A binder for this site on a gammaproteobacterial carrier domain-containing protein faces a mixed chemical problem: it must cover exposed phenylalanines while accommodating nearby acids and amides, which are costly to bury without polar partners.

Target sequence: MERRRQIKQFVLQNFLFSDKEDAIDDHDSLIRGGIVDSTGIHELILFLEQNYQISVTPEEMTPATFDSIHSVDAFVTRKLLA

Starting nanobody (VHH): QVKLEESGGGLVQAGRSLRLSCAASEHTDSIVRMGWFRQAPGKERESVAVITIGSGSTSYADSVKGRFTISRDNAKKTLYLQMNSLKPEDTAVYYCAAKISDIYAPPSWGQGTQVTVSS

Predicted structure:
Amino acid sequence: MERRRQIKQFVLQNFLFSDKEDAIDDHDSLIRGGIVDSTGIHELILFLEQNYQISVTPEEMTPATFDSIHSVDAFVTRKLLA
Amino acid sequence: QVKLEESGGGLVQAGRSLRLSCAASEHTDSIVRMGWFRQAPGKERESVAVITIGSGSTSYADSVKGRFTISRDNAKKTLYLQMNSLKPEDTAVYYCAAKISDIYAPPSWGQGTQVTVSS
């Protein structure tokens, strides 16, 4: 669960300007909630690529993949197991 | 490392308007997101409005939609908050914040400016 916490902290600091873990739920929609826009998705992807040494393809860049902290963590898990 | 300086706060009667300014300096070309936040006595700091630099995309707290407008002057590197139809509930210290493109850097914060709305 260390990875999910790191992803959550990135989202909190960069998009919500917060250090309070209860400011967002891991299943809350980042896109429908207005927390992350298209520029923010690219920032998140850069963080994931650099921090976890993965590559995100254009086909993987779908709203469903990055719509929650839980979904992002699941995506990174799949990339690391591949 | 972004230095932020808020101004424009003060005492104002309910129903009137006020415009806050936030001057940004140092590393201003790397700023990707800026926002206004406020903290009333005895309450937690809350988001008021955020703007993404470049796209100009904005978001607002429900309590201020239709009354407050966030904007940025690109030439002056200055963030504004136009606050119309002010209510006593808007009384708070208002903070400017900025996030730069370095994904590991935390947001920078200003010192805050007091806004007091009298009935």

Numbering is sequential along each chain, rather than by an antibody scheme. All structures and binding effects here are computed and await experimental testing. Each design makes substitutions in the parent sequence, the best nanobody so far, and is compared with it.

## Design 1: S59N

Problem: The binder's S59, in CDR2, has no steady target contact. What does S59N do?

Solution: Predicted binding is about the same, and the parent sequence stays. N59 hydrogen-bonds to the target's G33 backbone and touches G34, but binder T52 loses its hydrogen bond to target D37 and its contact with T39. These changes may cancel.

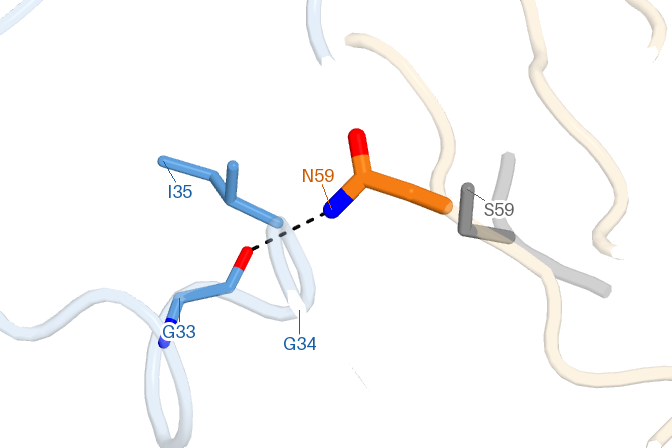
S59N near target G33, G34 and I35, with the old side chain gray, the new one orange and target residues blue. Throughout, dashed lines are the polar contacts of just the one model drawn; a bond that most other predictions lack is treated as absent in the text.

## Design 2: P107R

Problem: In CDR3, P107 rests against target Q13 and F17. How does P107R fare?

Solution: It is a poorer predicted binder. No reliable complex emerges, but flexible, charged arginine may cover F17 less well than proline's ring.

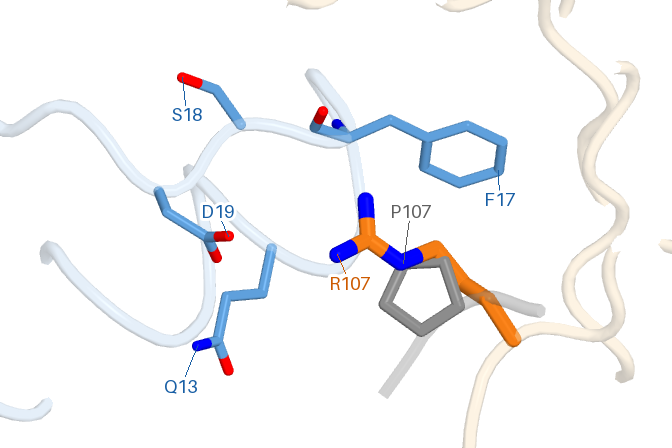
P107R near target Q13, F17, S18 and D19.

## Design 3: V32T and A97L

Problem: V32 in CDR1 grazes target E43, while A97 in CDR3 contacts target F17. What follows from V32T with A97L?

Solution: Predicted binding is far weaker, and the pose is uncertain. Leucine may crowd F17, though either substitution could be responsible.

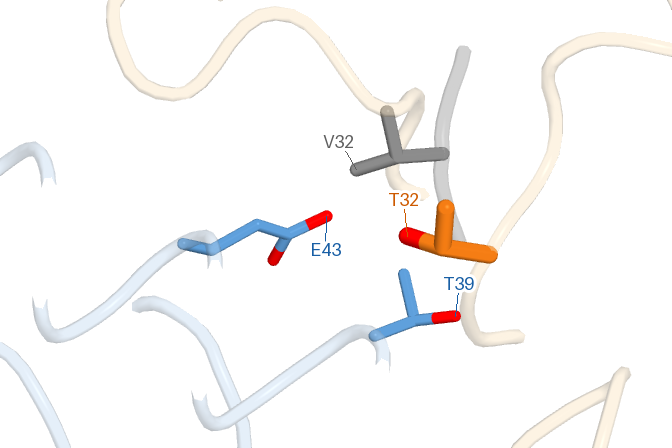
V32T near target T39 and E43.

## Design 4: R33N

Problem: R33 in CDR1 forms a salt bridge with target E43, hydrogen-bonds to the N14 backbone and lies against F15 and F17. What does R33N change?

Solution: It is predicted to weaken binding greatly, leaving no dependable pose. Short, neutral asparagine probably cannot span these partners.

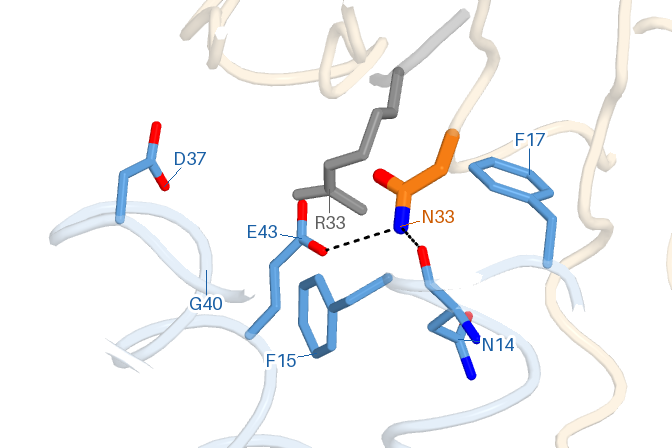
R33N near target N14, F15, F17 and E43.

## Design 5: A97T

Problem: The methyl group of binder A97 meets target F17. How does A97T compare?

Solution: This is expected to be a far weaker binder. Its placement is unresolved, but a branched, polar side chain may fit badly against the ring.

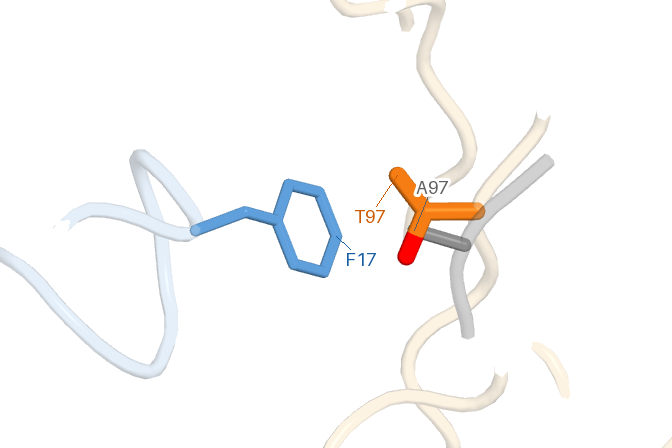
A97T beside target F17.

## Design 6: S55G and K99R

Problem: S55 in CDR2 brushes target D37. K99 in CDR3 hydrogen-bonds to target N14 and lies against N14 and F17. What happens with S55G and K99R?

Solution: Predicted binding is far weaker, with no trustworthy pose. Glycine might loosen CDR2, or arginine might fit poorly; this pair cannot distinguish them.

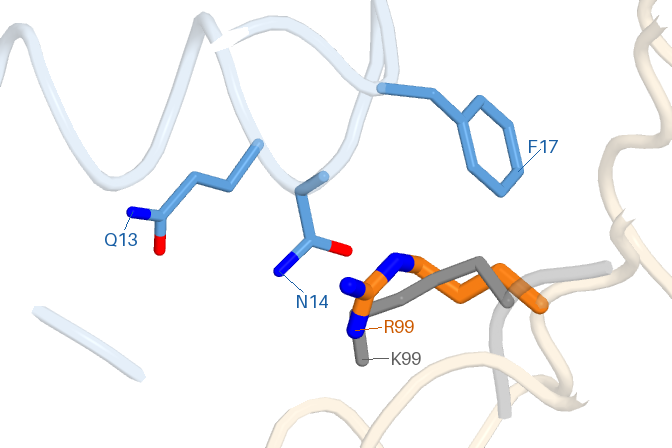
K99R near target Q13, N14 and F17.

## Design 7: R33K and P107F

Problem: Binder R33 engages target N14, F15, F17 and E43, and binder P107 touches target Q13 and F17. What do R33K and P107F do together?

Solution: They give a far poorer predicted binder whose contacts are uncertain. Lysine lacks arginine's flat, multiply hydrogen-bonding tip, and phenylalanine adds bulk. Either could matter.

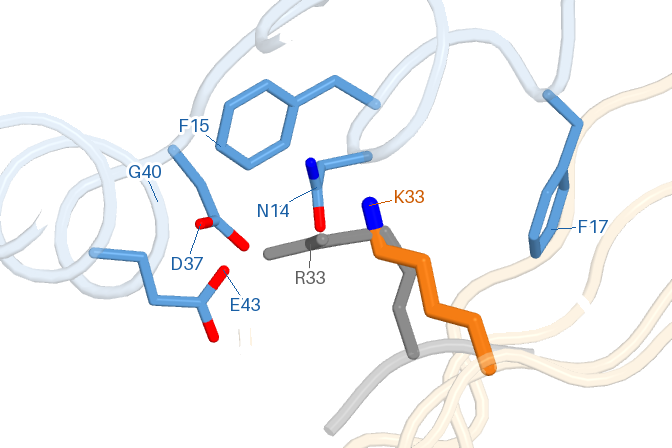
R33K near target N14, F15, F17 and E43.

## Design 8: I103Y and P106K

Problem: In CDR3, I103 contacts target F10 and F47, while P106 skims target Q13. How do I103Y and P106K fare?

Solution: Predicted binding is stronger, and both enter the parent sequence. Y103 keeps both phenylalanine contacts, and its backbone hydrogen-bonds to target N14. K106 forms a salt bridge with target D19. Either addition could explain the gain.

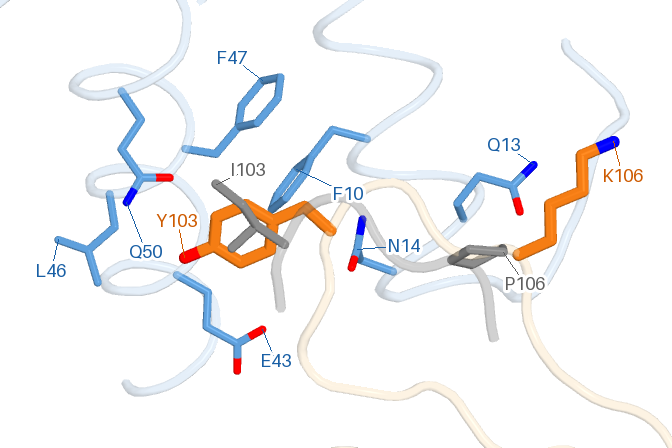
I103Y and P106K near target F10, Q13, N14 and F47.

## Design 9: P107Y

Problem: Binder P107 now rests on target F17. What does P107Y bring?

Solution: It is predicted to weaken binding. Y107 touches target Q13, F17, S18 and D19 and hydrogen-bonds to Q13 and D19, but binder Y103 loses its backbone bond to target N14. Since P107R also fares poorly, proline may help shape the loop.

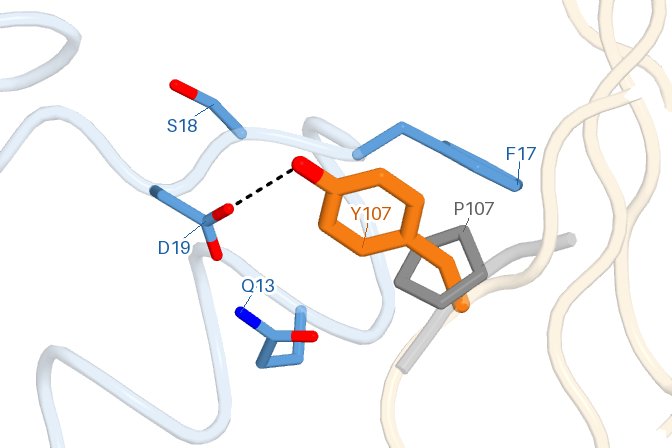
P107Y near target Q13, F17, S18 and D19.

## Design 10: K99F

Problem: Binder K99 lies along target Q13, N14 and F17, hydrogen-bonding to N14. What is the effect of K99F?

Solution: The design is expected to be a far weaker binder and cannot be placed reliably. Phenylalanine lacks the hydrogen-bond donor and may be too wide here.

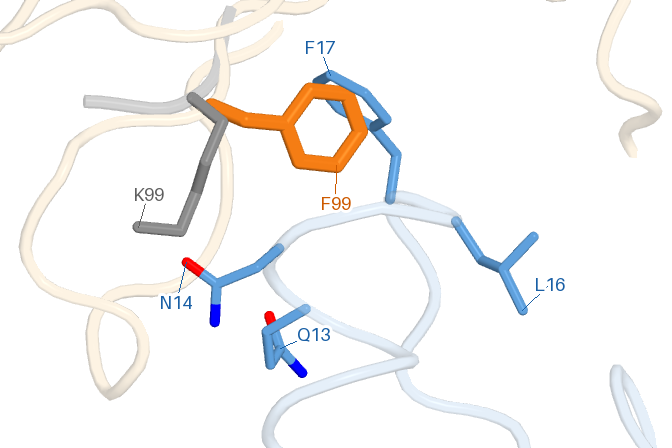
K99F, laid onto the earlier design's pose, near target Q13, N14 and F17.

## Design 11: S59N and Y103L

Problem: Binder S59 grazes target G34. Binder Y103 contacts target F10 and F47 and bonds through its backbone to N14. What comes of S59N with Y103L?

Solution: This is a better predicted binder and becomes the parent sequence. N59 settles against target G34, and L103 reaches target L46 alongside F10 and F47, although binder V50 leaves target F17. Leucine plausibly suits this hydrophobic patch. S59N alone makes little difference in the starting sequence, but its share here is unknown.

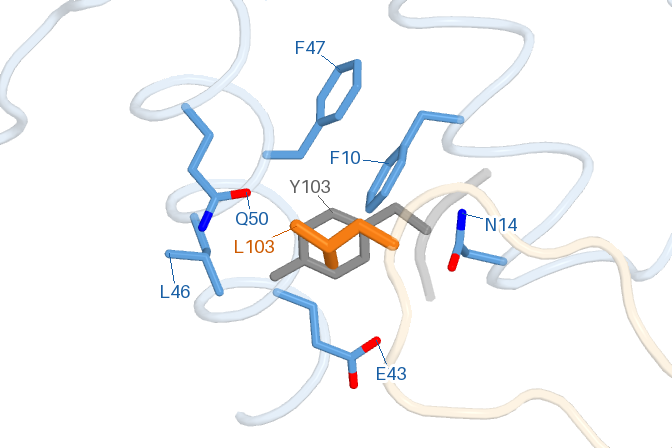
Y103L near target F10, L46 and F47.

## Design 12: A97F and Y104N

Problem: Binder A97 touches target F17, while Y104 in CDR3 leans on target F47 and hydrogen-bonds to N51. How do A97F and Y104N compare?

Solution: Predicted binding is far weaker, without a credible pose. Crowding at 97, lost aromatic contact at 104, or both may be responsible.

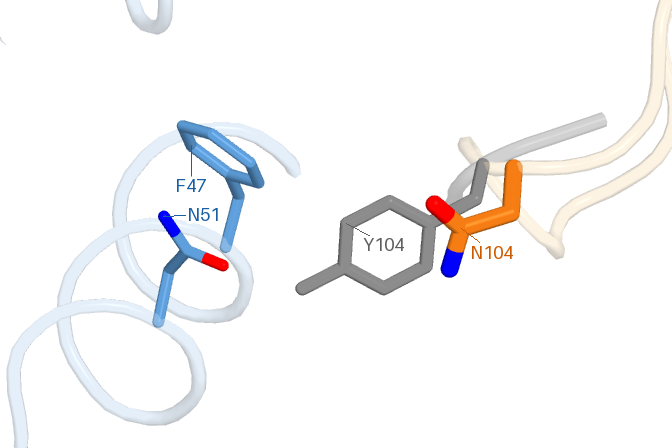
Y104N, laid onto the earlier design's pose, near target F47 and N51.

## Design 13: G54P

Problem: G54 in CDR2 makes no consistent target contact. What does G54P do?

Solution: It is predicted to strengthen binding and joins the parent sequence. P54 meets target T39, although binder T52 loses its hydrogen bond to target D37. The added contact and a stiffer loop may outweigh that loss.

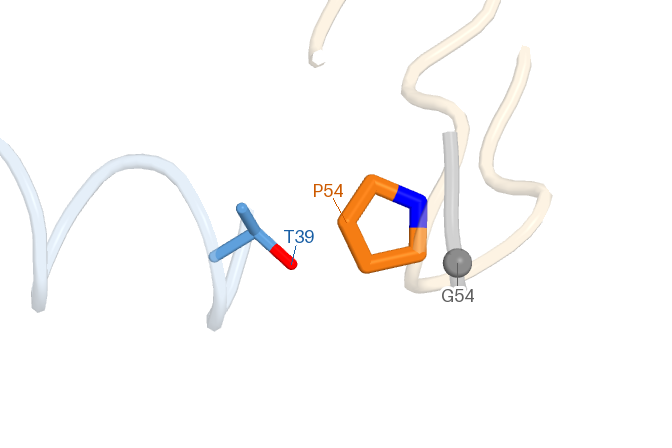
G54P beside target T39.

## Design 14: K99Y and Y104I

Problem: Binder K99 engages target N14 and F17, and binder Y104 engages target F47 and N51. What follows from K99Y with Y104I?

Solution: The result is a far poorer predicted binder with no clear placement. Both substitutions replace hydrogen-bonding residues with differently shaped ones, so either may contribute.

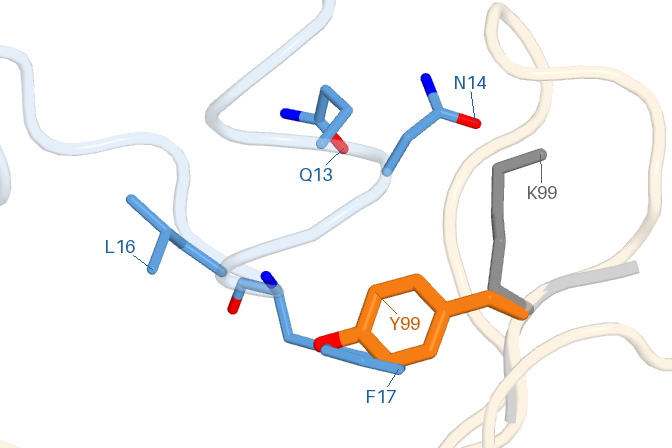
K99Y, laid onto the earlier design's pose, near target Q13, N14 and F17.

## Design 15: K99R

Problem: Binder K99 hydrogen-bonds to target N14 and rests against N14 and F17. What does K99R do alone?

Solution: Predicted binding is far weaker. R99 keeps those contacts, so they do not explain the drop. Binder L103, however, loses a backbone hydrogen bond it has to target N14 in the parent sequence. Perhaps arginine, like the aromatic replacements, is too broad for lysine's space.

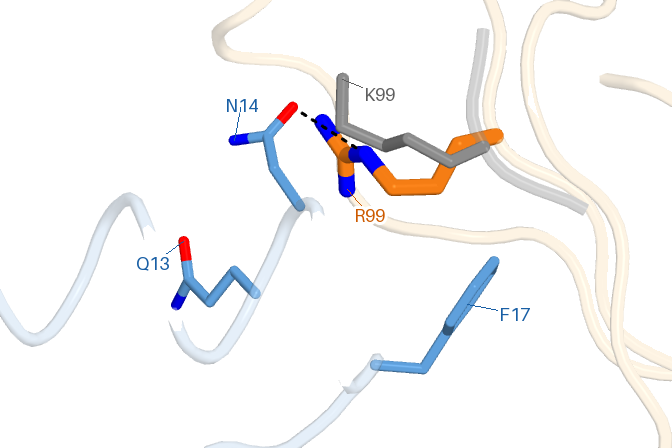
K99R near target Q13, N14 and F17.

## Design 16: S57L and L103I

Problem: S57 in CDR2 touches and hydrogen-bonds to target D37. Binder L103 contacts target F10, E43, L46 and F47, with its backbone bonded to N14. How do S57L and L103I fare?

Solution: They are predicted to weaken binding greatly. L57 touches target G34 instead of D37, and I103 keeps the packing but loses the backbone bond. Binder T52 and P54 lose their contacts around target D37 and T39. New hydrogen bonds from binder N59 and Y104 to target G33 and Q50, respectively, apparently cannot compensate. Neither substitution is tested alone.

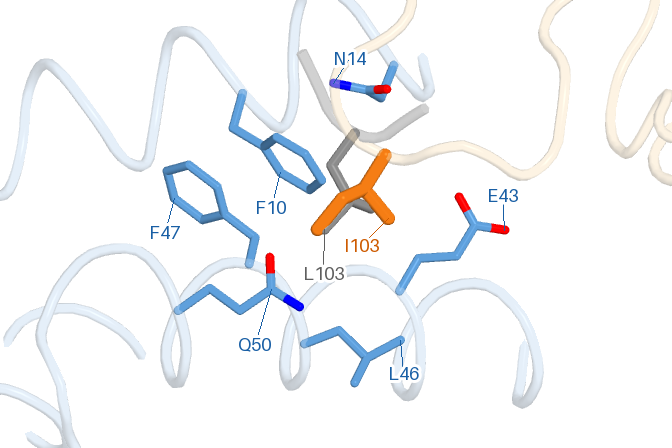
L103I near target F10, N14, L46 and F47.

## What this target wants

The best design carries G54P, S59N, I103L and P106K. It has a confidently modelled interface and is expected to be a far stronger binder than the start.

Final sequence: QVKLEESGGGLVQAGRSLRLSCAASEHTDSIVRMGWFRQAPGKERESVAVITIPSGSTNYADSVKGRFTISRDNAKKTLYLQMNSLKPEDTAVYYCAAKISDLYAKPSWGQGTQVTVSS

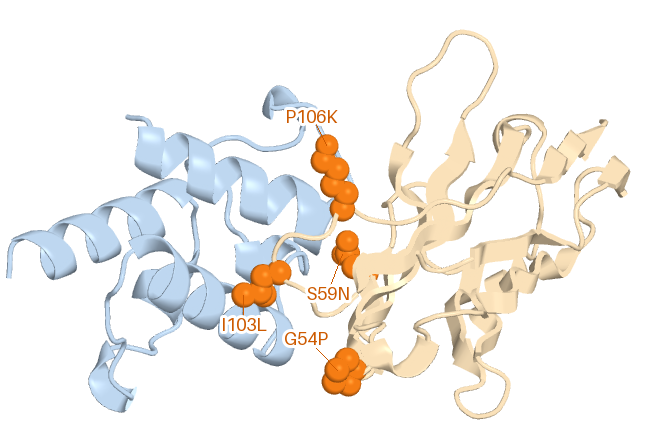
The final complex, with the target pale blue, the binder pale orange and side chains that differ from the start as orange spheres.

The predictions favor surrounding target F17 with binder R33, F37, A97, K99, P107 and W109. Within that group, they prefer arginine at 33 to reach target E43 and the N14 backbone, small alanine at 97, slender lysine at 99 and proline at 107.

On the target's F10, L46 and F47 patch, they favor binder leucine at 103, with Y104 alongside bonding to target N51. In CDR2, they favor small hydroxyl-bearing residues at 52, 55 and 57 around target D37, and proline at 54 against target T39. The evidence for 55, 57, 103 and 104 comes from paired substitutions, and 52 is never varied. The value of binder N59 and K106 is uncertain, and K106's salt bridge is absent from the final interface.

The predictions argue against enlarging 97, shortening 33, or replacing K99 or P107, even when a substitution preserves charge or adds contacts.